# Substitutions in a nanobody against the UPF0201 protein Mpt1_c12220

The target was the archaeal UPF0201 protein Mpt1_c12220: MVSVQITCPVYPSEDPEKVKDAILNIFPGASLETDDRWIRGEADTDKFYKLIRKQKILDSTRSMMFKGARGGRITLHLNKQVAVVGKISFTEPRTILGTITVTIECDDPEVLIDSIAPRTVDGEEV

The starting nanobody, numbered sequentially rather than by an antibody scheme, was: DVQLVESGGGLVQPGGSLRLSCAASESGSFKLMAAWYRQGPGEQRELVAVIRIADFINYADSVKGRFTISRDNAKNMVYLLMSNLRPEDTAVYYCNRSRRGPWGQGTQVTVSS

Predicted starting complex, target first:
Amino acid sequence: MVSVQITCPVYPSEDPEKVKDAILNIFPGASLETDDRWIRGEADTDKFYKLIRKQKILDSTRSMMFKGARGGRITLHLNKQVAVVGKISFTEPRTILGTITVTIECDDPEVLIDSIAPRTVDGEEV
Amino acid sequence: DVQLVESGGGLVQPGGSLRLSCAASESGSFKLMAAWYRQGPGEQRELVAVIRIADFINYADSVKGRFTISRDNAKNMVYLLMSNLRPEDTAVYYCNRSRRGPWGQGTQVTVSS
Repeated sequence: MVSVQITCPVYPSEDPEKVKDAILNIFPGASLETDDRWIRGEADTDKFYKLIRKQKILDSTRSMMFKGARGGRITLHLNKQVAVVGKISFTEPRTILGTITVTIECDDPEVLIDSIAPRTVDGEEV
Repeated sequence: DVQLVESGGGLVQPGGSLRLSCAASESGSFKLMAAWYRQGPGEQRELVAVIRIADFINYADSVKGRFTISRDNAKNMVYLLMSNLRPEDTAVYYCNRSRRGPWGQGTQVTVSS
């Protein structure tokens, strides 16, 4: 029903283990493999759900999820440097060091977005 | 389109209890999200309770401690256990898996002496 895939490039200037650790800060249960300058794996979003609430970024997460939605797929791009400190920041897909790319596949993407990142009014979930 | 059928409403005295049920026509309808809304006469439809992915639950302040939402994904059902009912809880209650409709006919709850 819901599938979450992570991909992230590792550039020559980067330590692959540090990049992997940054991903695990956001997706601690991820099964990650490093294959020739790329980290790939499957993840769940349990900590991601908690972090967007703790950081109070539900509205921006919602906006980015809708922007990244195509058919039954939602694509998000997370900042690698911000993930090192266990925080979520959305970024442009084409950056100098690449992104942590999160691909979510779901039959009902609009319902999933409402479930993960509900609309807020005056700081309250609705 | 998924069809939603609410049931379990009725007439109860203040302080009473009711258990609402909602059945969805398609398997998995409530897996991502399930919610109860209510609409009193001349009022807008308001969120009462919601259960989201990873079982995150929220309640309207007016019903906290008195109402409990639950779901059974194997049976494709969502429930609302209402306790210590008050006259202001009188409304038509609707379930949904998102705020976007379509809506069922709802089930009437009337709390009166």

All structures and outcomes below were computed, and none was measured.

## R52Y

Our model suggested that R52Y, in CDR2, enhanced recognition of the target. Arg52 had formed a salt bridge with target Glu125 and a hydrogen bond to the Asp114 backbone, but lay near the target's like-charged Arg53. Tyrosine hydrogen-bonded to Glu125 and kept the packing against target Ser115 and Pro118, probably while relieving that repulsion. This mutant became the parent.

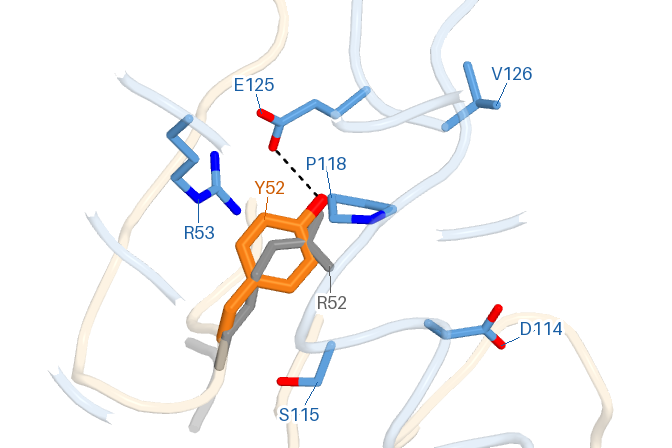
R52Y, with the old side chain gray, the new one orange and target residues, including Arg53 and Glu125, blue. The close-ups each come from a single predicted structure, whose polar contacts are dashed; the text counts only contacts that most of the models share.

## Y52H+R99Y

When Y52H+R99Y was introduced, binding was predicted to improve. His52 gave up packing against target Pro118 but kept the Glu125 hydrogen bond, adding others to target Tyr49 and the Ser115 backbone. In CDR3, Arg99 had only grazed target Val126, whereas Tyr99 hydrogen-bonded to target Arg62 and lay against Arg119. Binder Ile53 and Asn58 lost some packing. Neither substitution could be credited alone, and both were carried forward.

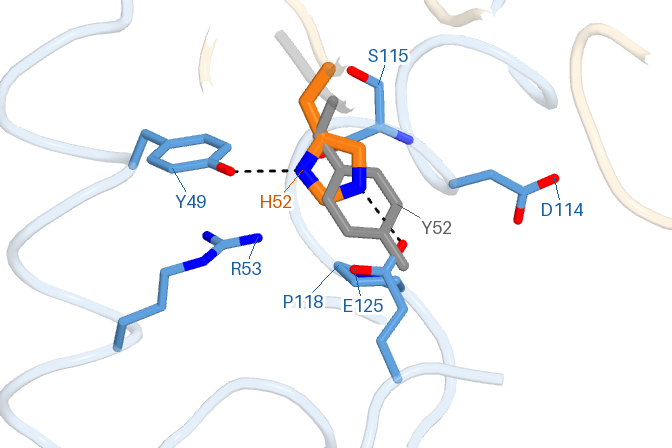
Y52H among target Tyr49, Ser115, Pro118 and Glu125.

## R97T

With R97T, in CDR3, predicted affinity fell far below the parent's. Arg97 had formed a salt bridge with target Asp108, which a short, neutral threonine cannot reproduce. The mutant could not be placed reliably on the target and was dropped.

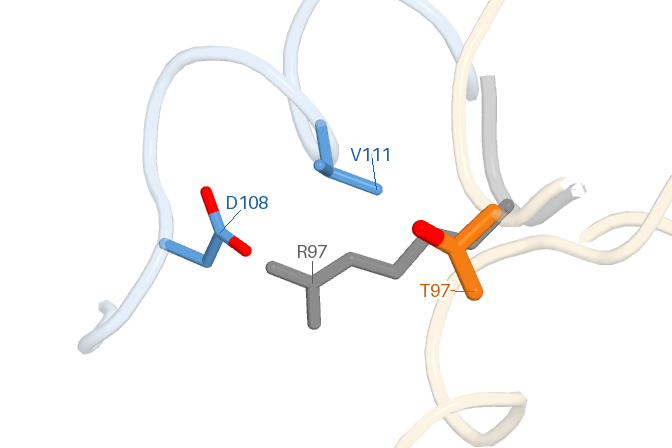
R97T laid onto the parent's pose, near target Asp108 and Val111.

## N58Y

Our model suggested that N58Y, in CDR2, greatly hindered recognition. Asn58 had hydrogen-bonded to target Glu125, and a bulky ring may not have fitted in its place, although no dependable complex emerged to show this. The parent was retained.

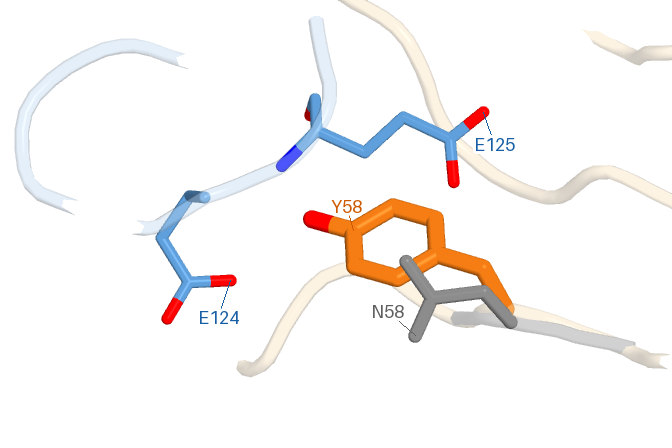
N58Y superimposed on the parent's pose, beside target Glu124 and Glu125.

## F56I

When F56I was introduced into CDR2, binding was expected to weaken sharply. Phe56 had rested against Tyr49 and Lys50 on a target helix, but isoleucine reached only Tyr49, and binder His52 lost its hydrogen bond to that residue. New packing elsewhere did not compensate. The aromatic ring, which probably covered the helix better, was kept.

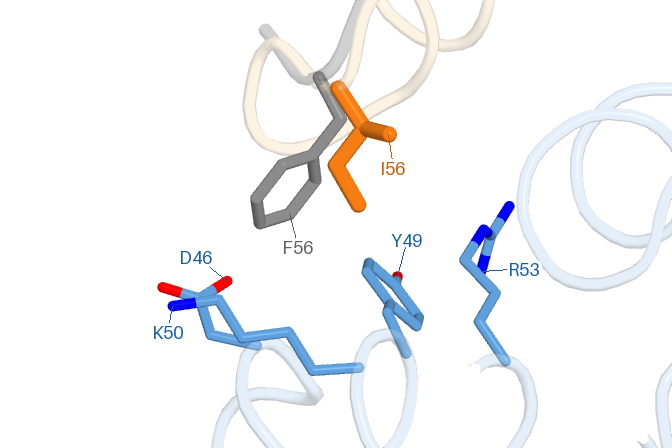
F56I beside target Asp46, Tyr49 and Lys50.

## Y99E

The Y99E mutant had a much lower computed affinity than the parent and was discarded. Glutamate formed a salt bridge with target Arg119, replacing tyrosine's packing there and its hydrogen bond to target Arg62. A complementary charge was apparently a poor exchange for the ring, perhaps because the surrounding target surface was also rich in acidic residues.

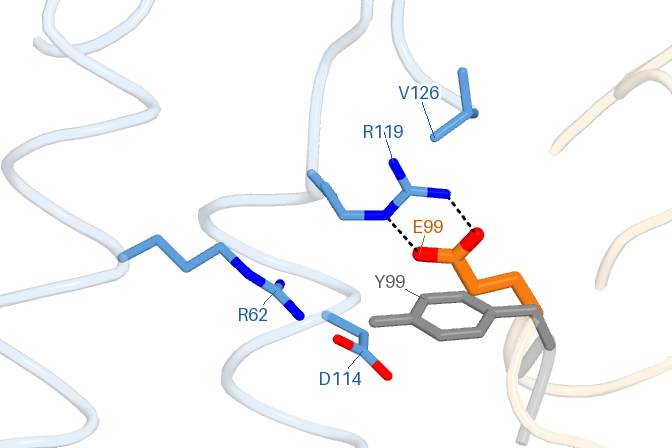
Y99E among target Arg62, Asp114, Arg119 and Val126.

## F56K

Our model suggested that F56K severely hindered recognition, and it was not adopted. The mutant's binding mode was uncertain. Lysine removed the ring that had covered target Tyr49 and Lys50, and its charge may have been repelled by the latter.

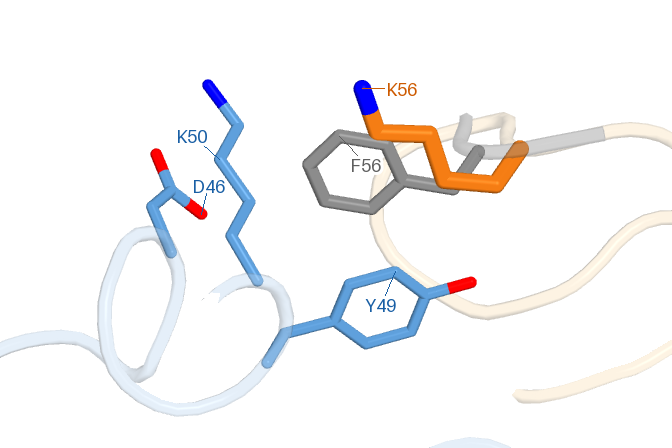
F56K near target Asp46, Tyr49 and Lys50.

## R97Q

When R97Q was introduced, binding was predicted to weaken greatly, so Arg97 stayed. No trustworthy pose was obtained. Glutamine is longer than threonine but also uncharged, which strengthened the inference that the salt bridge to target Asp108 mattered.

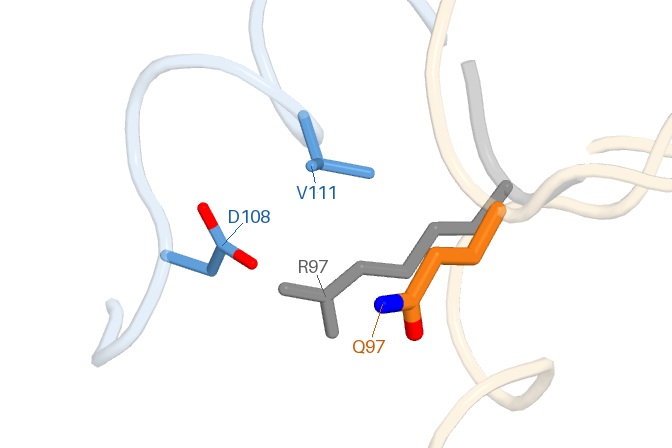
R97Q laid onto the parent's pose, with target Asp108 and Val111.

## V50H

With V50H, in CDR2, modelled affinity dropped steeply. Val50 had scarcely reached target Glu125, whereas histidine hydrogen-bonded to it. However, binder Leu47 lost its packing against Glu125, as did binder His52 against target Ser115. The larger side chain may have disturbed its neighbours, and valine was retained.

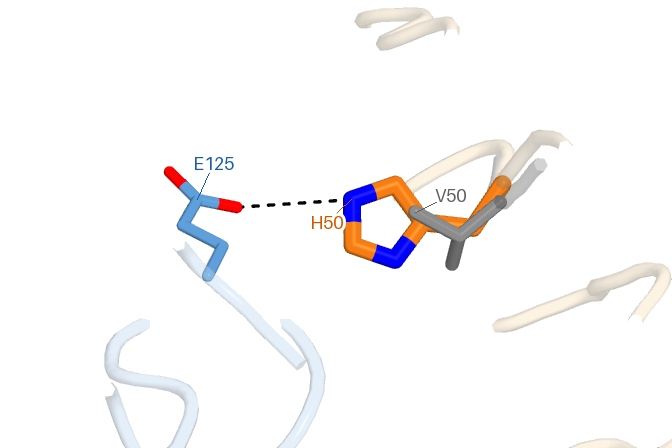
V50H beside target Glu125.

## F56T+S98G

Our model suggested that F56T+S98G strongly hindered recognition, and the parent stood. Threonine removed the aromatic contact with target Tyr49 and Lys50. Glycine replaced a serine that lightly touched target Asp114, possibly loosening CDR3. The complex was poorly defined, and the two effects could not be separated.

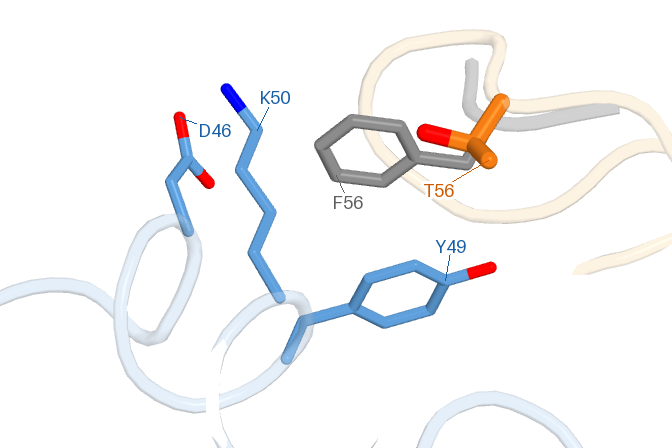
F56T superimposed on the parent's pose, near target Tyr49 and Lys50.

## L32V

When L32V was introduced into CDR1, binding was expected to weaken. Like leucine, valine packed against target Val111 and Leu112 and hydrogen-bonded through its backbone to Ser115, so its own contacts did not explain the result. Binder His52 exchanged its hydrogen bond to target Tyr49 for one to Ser115, hinting at an indirect cost. Leu32 was kept.

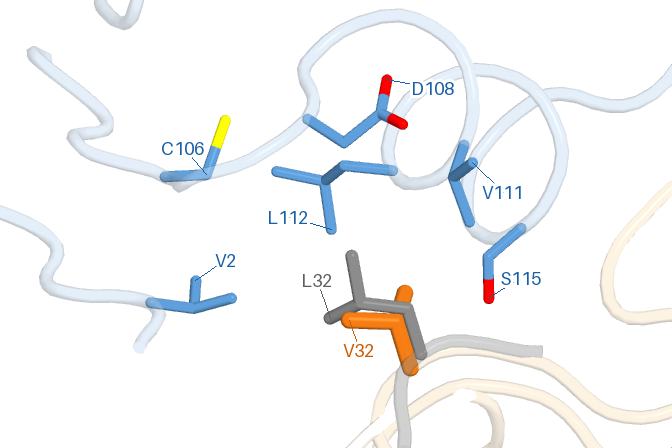
L32V among target Val111, Leu112 and Ser115.

## S98D

The S98D mutant had a far lower predicted affinity than the parent and was set aside. Ser98 had brushed target Asp114, so aspartate would probably have brought like charges together, though no reliable structure supported this reading.

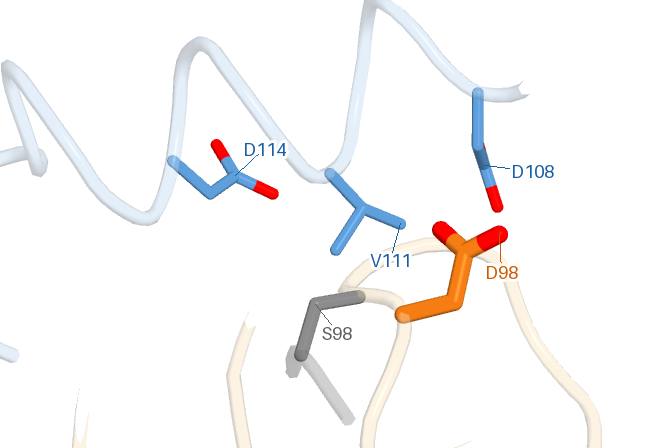
S98D laid onto the parent's pose, near target Asp108 and Asp114.

## H52L

Our model suggested that H52L greatly hindered recognition. A leucine side chain cannot make histidine's hydrogen bonds to target Tyr49, Glu125 and the Ser115 backbone. The mutant found no convincing placement and was dropped.

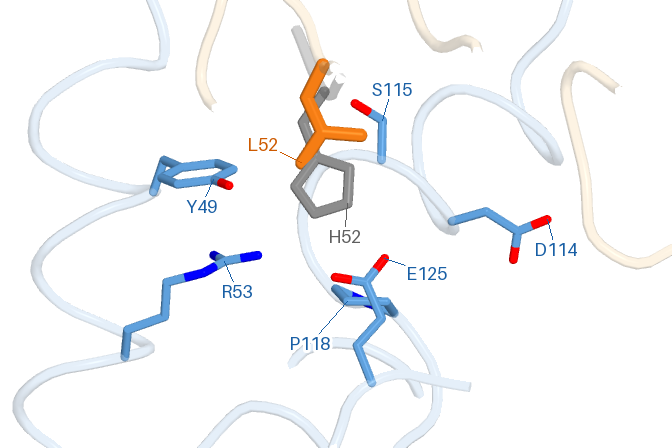
H52L overlaid on the parent's pose, among target Tyr49, Ser115 and Glu125.

## H52M

When H52M was introduced, binding was predicted to weaken sharply, and histidine stayed. The pose was again unresolved. Methionine is flexible but largely nonpolar, and presumably left histidine's polar partners unsatisfied.

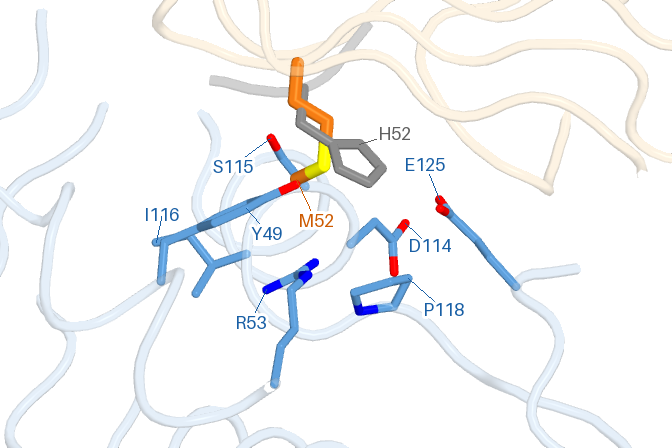
H52M laid onto the parent's pose, near target Tyr49, Ser115 and Glu125.

## H52Q

With H52Q, computed affinity also fell far below that of the parent, which was retained. Glutamine can donate and accept hydrogen bonds, yet gave no dependable complex. Polarity alone therefore seemed insufficient, and the ring's shape probably helped to position the bonds.

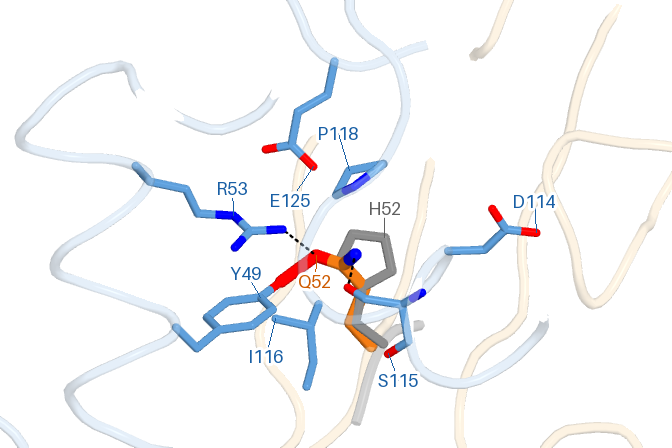
H52Q among target Tyr49, Ser115 and Glu125.

## H52M+Y99I

Our model suggested that H52M+Y99I severely hindered recognition, and neither substitution was kept. The pair removed the hydrogen-bonding groups of His52 and the hydroxyl that had reached target Arg62, leaving the pose uncertain. Because H52M was already very damaging alone, little could be learned about Ile99.

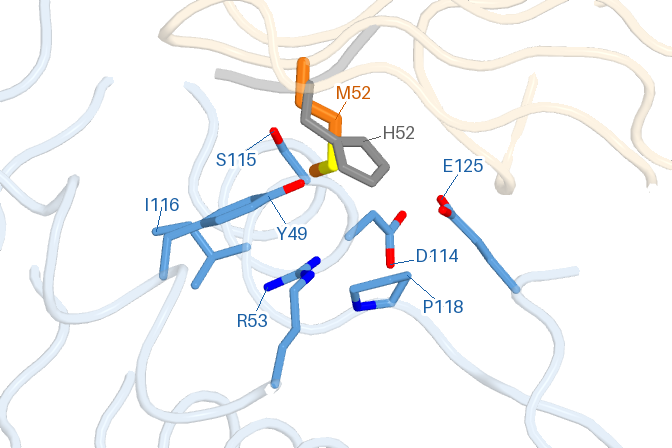
H52M from the double mutant, laid onto the parent's pose near target Tyr49 and Glu125.

## L32T+F56I

When L32T+F56I was introduced, binding was expected to weaken greatly, so the parent remained. Threonine offered a smaller, more polar surface to target Val111 and Leu112, while isoleucine removed the ring beside target Tyr49 and Lys50. No reliable complex emerged, and F56I alone could have accounted for the loss.

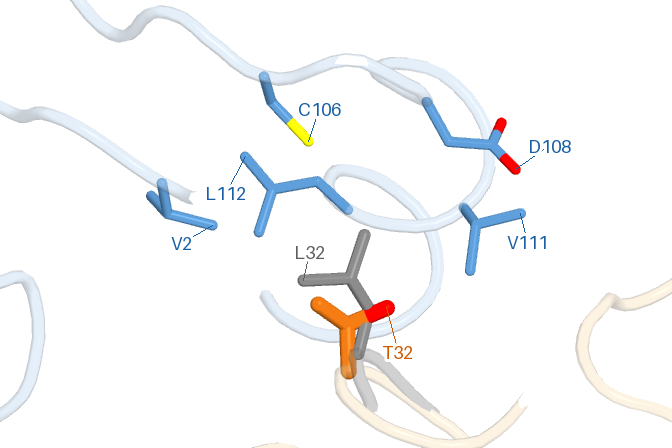
L32T superimposed on the parent's pose, beside target Val111 and Leu112.

## M33R

With M33R, in CDR1, predicted affinity rose above the parent's. Arginine preserved methionine's packing against target Asp114 and Ser115 and added a salt bridge to Glu125, so a long chain with a positive tip appeared to suit this acidic patch. Binder framework Tyr37 also gained packing and a hydrogen bond with target Val126, and binder Ser98 hydrogen-bonded to Asp114. The substitution was kept.

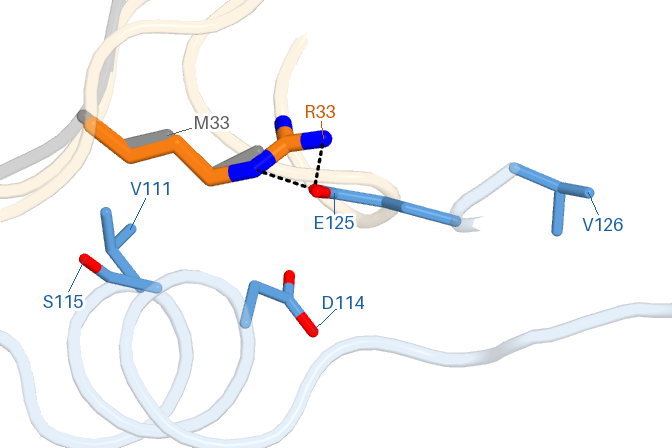
M33R among target Asp114, Ser115, Glu125 and Val126.

## M33R+R52H+R99Y

The best design carried these three substitutions and was predicted to bind far better than the starting nanobody, in a confidently modelled complex. Its sequence was: DVQLVESGGGLVQPGGSLRLSCAASESGSFKLRAAWYRQGPGEQRELVAVIHIADFINYADSVKGRFTISRDNAKNMVYLLMSNLRPEDTAVYYCNRSYRGPWGQGTQVTVSS

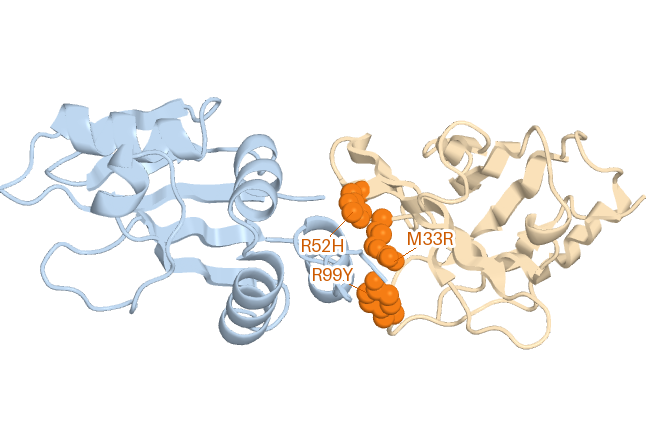
The final complex, with the target pale blue, the binder pale orange and the side chains changed by M33R+R52H+R99Y as orange spheres.

The predictions favored positive side chains facing the target's acidic residues. In the final complex, binder Arg33, Arg97 and Arg100 paired with target Glu125, Asp108 and Glu110, respectively. Against the target's helices, the predictions favored large nonpolar side chains: binder Leu32 on target Val111 and Leu112, and binder Phe56 on target Tyr49 and Lys50.

Polar rings were preferred at binder positions 52 and 99. His52 linked target Tyr49, Ser115 and Glu125. Tyr99 finally lay against target Asp114 and Val126 rather than Arg62 and Arg119, so its exact partners were less certain.

In the binder, the predictions disfavored neutralizing Arg97, shortening Leu32, removing the rings at positions 52, 56 or 99, adding bulk at 50 or 58, and placing acidic residues at 98 or 99. A new polar contact did not ensure a predicted gain when it came at the cost of existing packing.